# Nanobody swaps against Rap1 GTPase-GDP dissociation stimulator 1

Target, Rap1 GTPase-GDP dissociation stimulator 1: MDNLSDTLKKLKITAADRTEGSLEGCLDCLLQALAQNNAETSEKIQGSGILQLFANLLTPQASCTAKVADIIAEVAKNEFMRIPCVDAGLISPLVQLLNSKDQEVLLQTGRALGNICYDSRKYQDIGDTFTTFKEL

Starting nanobody, numbered sequentially along the chain: QVQLVESGGGLVQPGRSLRLSCAASGYTVSNGDLAWYRQAPGKQRELVASILRGDFTVYADSVKGRFTISRDNGKNTVYLQMNSLKPEDTAVYYCNVGDRKYWGQGTQVTVSS

Modelled complex:
Amino acid sequence: MDNLSDTLKKLKITAADRTEGSLEGCLDCLLQALAQNNAETSEKIQGSGILQLFANLLTPQASCTAKVADIIAEVAKNEFMRIPCVDAGLISPLVQLLNSKDQEVLLQTGRALGNICYDSRKYQDIGDTFTTFKEL
Amino acid sequence: QVQLVESGGGLVQPGRSLRLSCAASGYTVSNGDLAWYRQAPGKQRELVASILRGDFTVYADSVKGRFTISRDNGKNTVYLQMNSLKPEDTAVYYCNVGDRKYWGQGTQVTVSS
Repeated sequence: MDNLSDTLKKLKITAADRTEGSLEGCLDCLLQALAQNNAETSEKIQGSGILQLFANLLTPQASCTAKVADIIAEVAKNEFMRIPCVDAGLISPLVQLLNSKDQEVLLQTGRALGNICYDSRKYQDIGDTFTTFKEL
Repeated sequence: QVQLVESGGGLVQPGRSLRLSCAASGYTVSNGDLAWYRQAPGKQRELVASILRGDFTVYADSVKGRFTISRDNGKNTVYLQMNSLKPEDTAVYYCNVGDRKYWGQGTQVTVSS
């Protein structure tokens, strides 16, 4: 079953067009695949180049933002994916989302940042900002 | 195998406090996403509080300032301190780890005069 490969191809097209209905279905498929086999799915996500597109999808206005943050959090459970997430430019948009009033966006953003920055001296300042924003 | 055992529920008067505990085995509390959810009769289960890696916390608006989630890594245990309890806090409270993956059996909290 090549549904994951087809999903990644659709995501690249849908993310460029920002057609949110098709995007949501593709993101759901990724979450299901990560739940079944995180390591294999994370490798395919990295190899596909989709991580860089996720930075553009992490906006306060988008209905899919919480699902994108959830995918990033699941990918970043794998310690070998944390540097790729940083290199894809995901930290800055995730930090901006810590101001969200949407509880699910805030939860998944916090998960994503916590996993990416786990036990990292380089990102300790993000942890401090992280704590400050949760109180707002 | 993950097991979560909640305790600390009960019947209390409005304005009183309770502390819920959730002892985990098979899951490391220090490295995980931890939460308390609740379900009132006839309602869907809702997030009450979560503590994530890096000690980031999320609270439902209805409990902010009254409830505090915390963890004790040495005891592998998650807590929910519930102050200024109201009748609307009456529910079964569930411990959750792994972002809705593993659940405890629940502990009843009843706030009534």

Nothing was measured at the bench; all structures and effects on binding were computed.

## CDR2 along the target's helices

The first mutant was L52F + R53K. In the starting template, L52 lay against the target's L107, G110 and R111, while R53 reached target G114, N115 and Y118, near the like-charged R82. Predicted affinity was essentially unchanged, and the template stayed. The pose shifted: F52 kept the leucine's partners, and K53 touched Y118 and hydrogen-bonded to N115, but the binder's D99 lost its hydrogen bond to target Q108. Gains and losses may have cancelled.

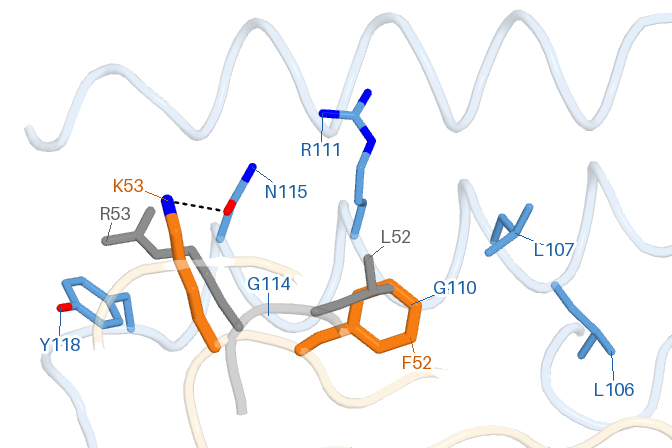
L52F + R53K near target L107, R111, N115 and Y118, with old side chains gray, new ones orange and target residues blue. The close-ups each come from a single predicted structure, whose polar contacts are dashed; the text goes by what most predictions agree on, which may be fewer bonds.

L52F + V58N paired the same phenylalanine with a swap at V58, which rested on the target's L106. This mutant had lower predicted affinity and was dropped. Both new residues kept the old partners, so the contacts offered little explanation. A polar amide may suit L106 less well than valine does, though neither swap was isolated.

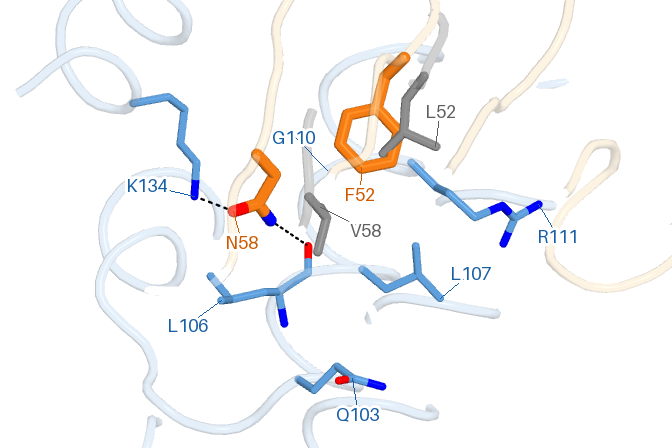
L52F + V58N beside target L106, L107, G110 and R111.

R53T + F56L shortened the arginine lying along target G114, N115 and Y118, and replaced the ring that met target L98, G110, F130 and K134. Predicted affinity fell sharply. The binder could not be placed reliably, leaving no contacts to interpret. Shrinking both side chains may have removed too much of CDR2's support.

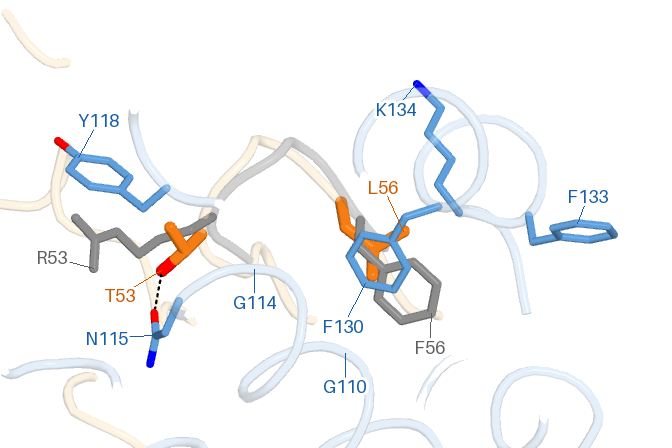
R53T + F56L with target G110, G114, N115, Y118 and F130.

## CDR3 and CDR2 on either side of target R111

D99L replaced a CDR3 aspartate that formed a salt bridge with the target's R111 and a hydrogen bond with Q108, close to the acidic D70 and E74. The result was lower predicted affinity. L99 touched L107 and R111 but made neither polar bond, suggesting that hydrophobic contact was a poor substitute here.

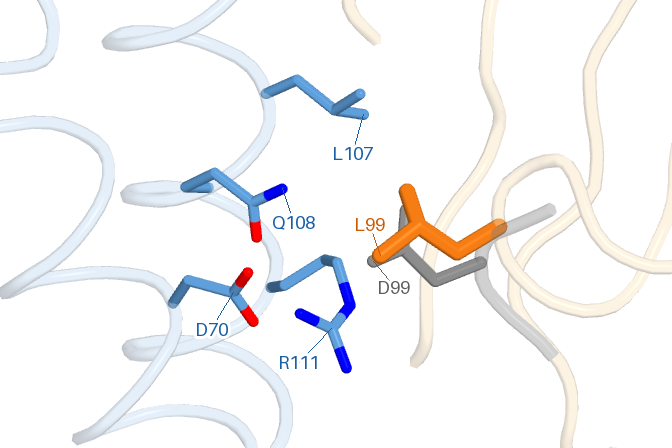
D99L among target D70, L107, Q108 and R111.

R53V put a short, branched side chain in place of the arginine spanning target G114, N115 and Y118. Predicted affinity was much lower. V53 reached only G114, and elsewhere the binder's L47 left target Q103 while its F56 traded target K134 for F133. Valine probably lacked the length or charge this site favors.

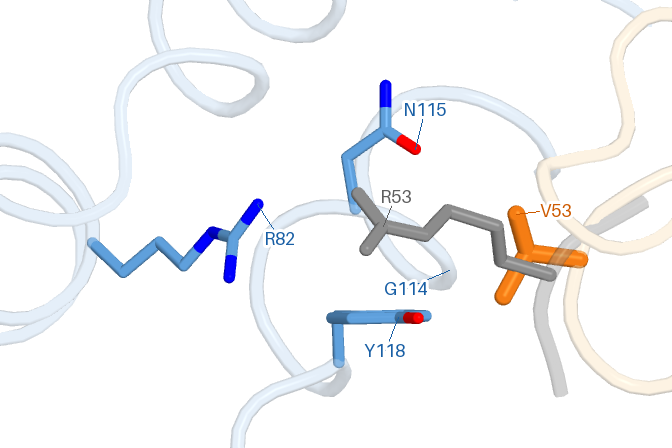
R53V near target R82, G114, N115 and Y118.

T57V + D99N combined a swap at T57, which only grazed the target's K134, with an amide in place of the aspartate bonded to target Q108 and R111. Predicted affinity rose, and this mutant became the template. V57 remained peripheral. N99 gave up the salt bridge but kept the Q108 hydrogen bond and the contact with R111. Removing a negative charge near D70 and E74 while preserving that bond, which leucine could not do, plausibly helped, although the two swaps were not separated.

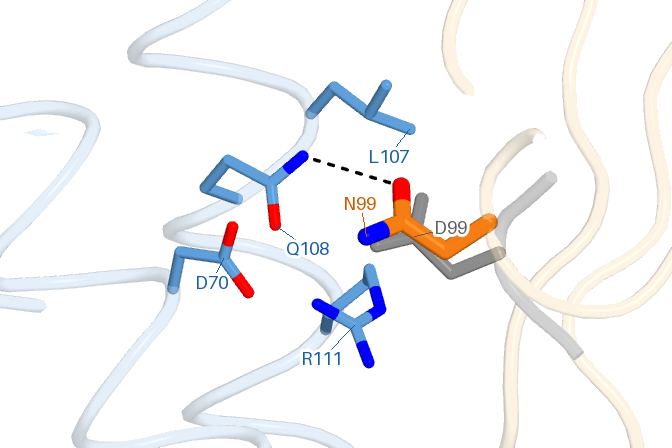
D99N, from T57V + D99N, with target D70, L107, Q108 and R111.

L52W enlarged the leucine nestled against target L107, G110 and R111. It lowered predicted affinity. W52 no longer touched L107, the binder's F56 left target L98 and G110, and its R53 lost contact with target N115. The binder's D33 gained a salt bridge to target K77 but also neared the acidic E74. The indole seemed too bulky for a site that had accommodated phenylalanine.

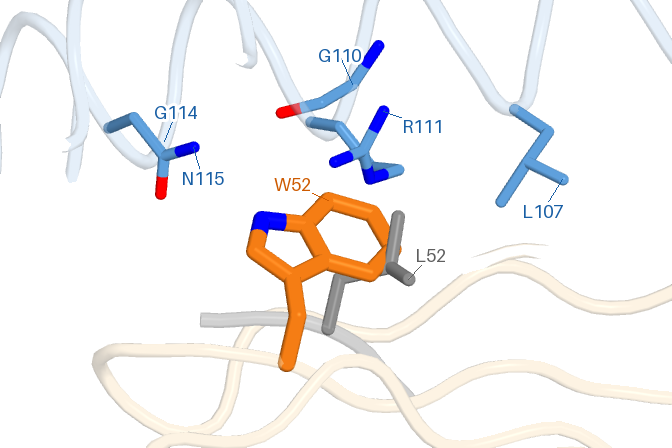
L52W against target L107, G110 and R111.

## CDR1 and the neighboring CDR2 loop

D33N neutralized the CDR1 aspartate that lay against the target's R111 and formed a salt bridge with it. Predicted affinity dropped steeply, and no dependable binding geometry emerged. Since asparagine is nearly the same size, the charge was probably what mattered. With position 99 already neutral, D33 had been the template's remaining salt bridge to R111.

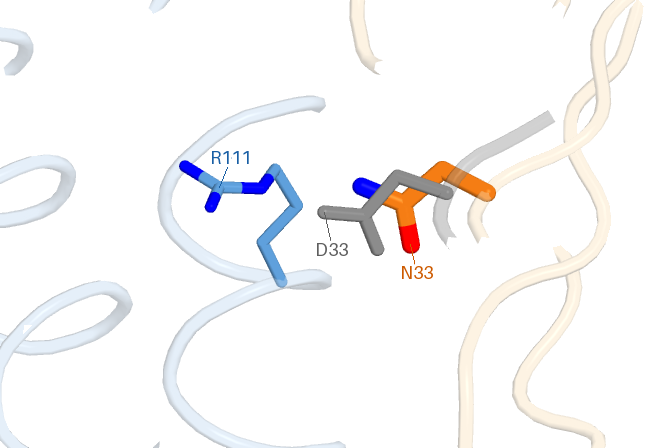
D33N beside target R111.

R53A cut back the arginine, which in this template touched target G114 and Y118 and hydrogen-bonded to N115. The mutant came out lower in predicted affinity. Like valine, A53 touched only G114. Relieving the like-charge pairing with target R82 apparently did not make up for losing the long, basic side chain.

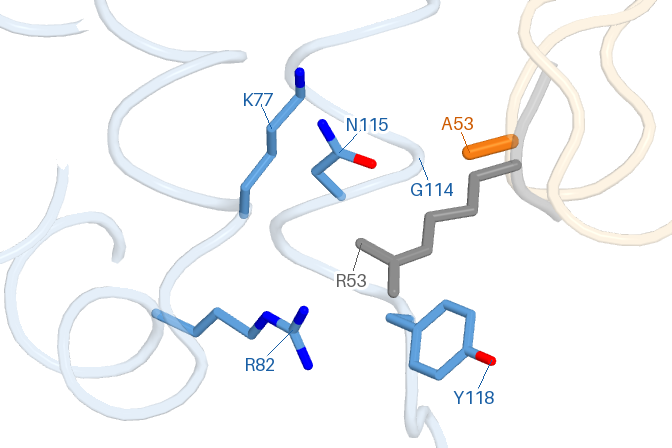
R53A near target R82, G114, N115 and Y118.

G54N + F56T altered a glycine that skimmed target T131 and K134, along with the ring seated on target L98, G110, F130 and K134. Predicted affinity declined. N54 only brushed G114 and T131, while binder residues 56 to 58 settled against target L136, and V58 left L106. These new contacts, including a backbone hydrogen bond from V57, seemingly could not replace the old seat, though either swap could have caused the loss.

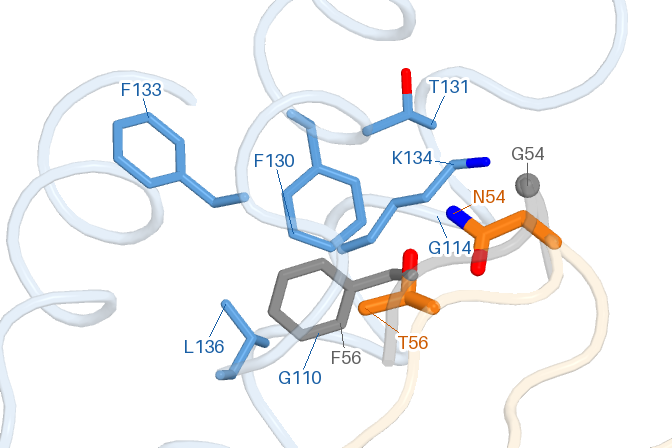
G54N + F56T with target G110, F130, T131, K134 and L136.

## The flanks of CDR2

V57E placed an acid where valine had made glancing contact with the target's K134. Predicted affinity held about level, and the template was kept. E57 found no consistent partner, so a nearby lysine was evidently not enough to produce a salt bridge.

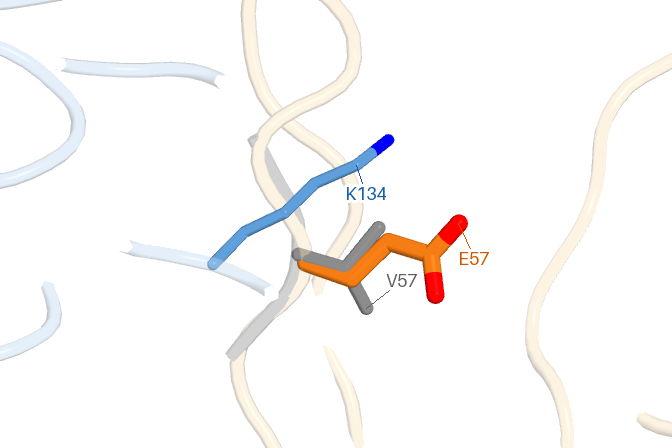
V57E near target K134.

S50F introduced a ring at a serine that just reached the target's L107. A large fall in predicted affinity followed. F50 pressed against L107 and R111, and the binder's D33 now lay near the like-charged target E74. Despite adding contact, the ring probably crowded the pairing of D33 with R111.

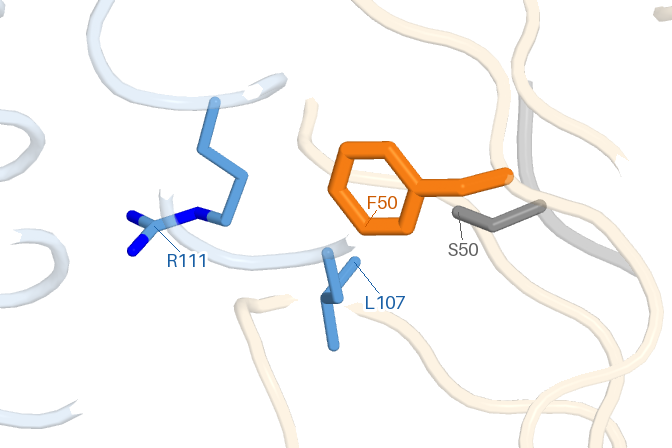
S50F against target L107 and R111.

V57D + Y59G changed two marginal residues, the valine by target K134 and a tyrosine that brushed target Q103. There was no real change in predicted affinity, so the template stood. D57 still only skimmed K134, while the G59 backbone hydrogen-bonded to Q103. The binder's L47 regained Q103 and its D55 met K134. Neither original side chain appeared to carry much of the interface.

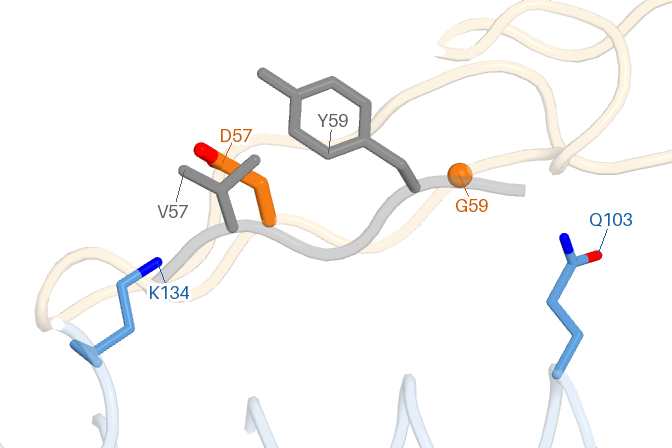
V57D + Y59G near target Q103 and K134.

## The CDR2 turn by target G114 and F130

R53K, this time alone, replaced the arginine that contacted target G114, N115 and Y118. Predicted affinity was higher, and the mutant became the template. K53 stayed near R82 and touched only G114, as valine and alanine had, so the contacts did not explain the gain. A long, flexible, positively charged side chain may matter more here than any particular bond.

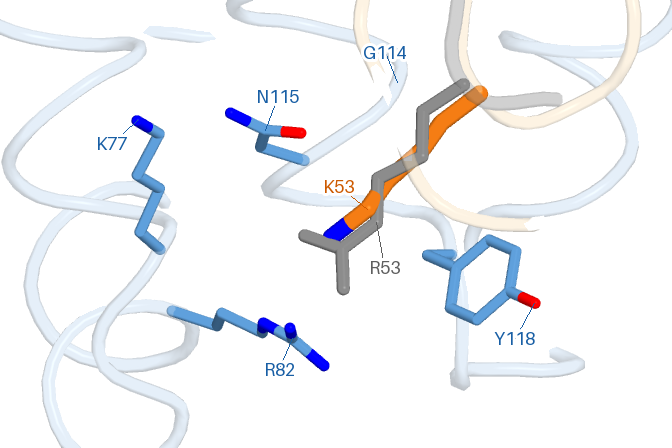
R53K with target R82, G114, N115 and Y118.

F56N exchanged the ring, now resting on target G110 and F130, for a small amide. Predicted affinity was far lower. N56 kept only F130, and the pose shifted: the binder's L52, K53 and V58 lost target L107, G114 and L106, respectively. New polar bonds from binder D33 to target K77 and from binder N99 to target D70 did not compensate. The ring probably anchored the loop, consistent with the paired mutants that carried leucine or threonine here.

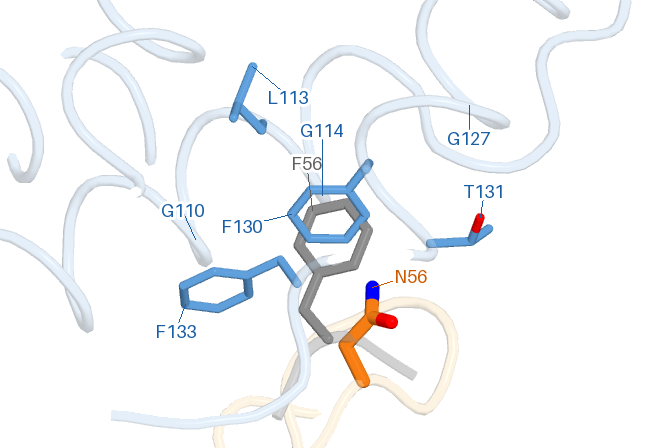
F56N near target G110, G114 and F130.

G54P put a rigid residue in place of the glycine, which in this template lightly touched the target's Y118. Predicted affinity went down, and the swap was not kept. P54 made fuller contact with Y118, but proline may have restricted a turn that relies on glycine's backbone freedom.

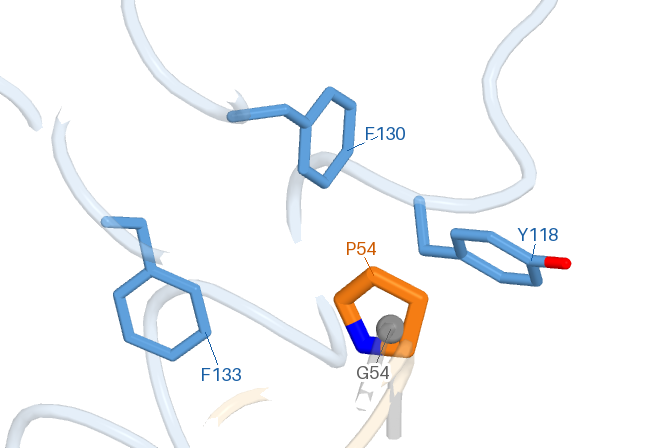
G54P beside target Y118, F130 and F133.

## What the target wants from a binder

The best design carried R53K + T57V + D99N. Its predicted affinity was higher than that of the starting nanobody, and its interface was modelled with moderate confidence.

Final sequence: QVQLVESGGGLVQPGRSLRLSCAASGYTVSNGDLAWYRQAPGKQRELVASILKGDFVVYADSVKGRFTISRDNGKNTVYLQMNSLKPEDTAVYYCNVGNRKYWGQGTQVTVSS

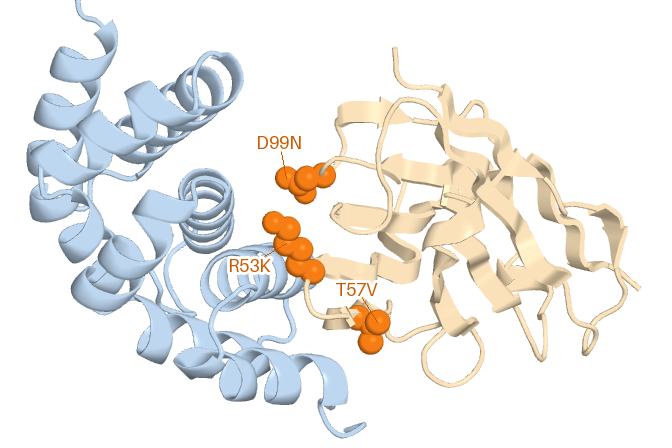
The final complex, with the target pale blue, the binder pale orange and side chains that differ from the start as orange spheres.

The predictions favored an interface built around the target's R111, with an acid at binder position 33 to pair with it. At binder position 99 they favored a neutral hydrogen-bonding partner for target Q108, although that gain came together with T57V. The binder's R100 formed a salt bridge with target E104 but was never varied.

In CDR2, the predictions favored a moderately sized hydrophobic residue at 52 against target L107, G110 and R111, and a long basic residue at 53 by target G114, preferably lysine. They also favored phenylalanine at 56 on target G110 and F130 and, less certainly, valine at 58 on target L106. Binder positions 57 and 59 appeared tolerant.

The swaps to avoid, by these predictions, were those that neutralized D33, put leucine at 99, shortened residue 53, removed the ring at 56, replaced G54, or forced in bulk with phenylalanine at 50 or tryptophan at 52.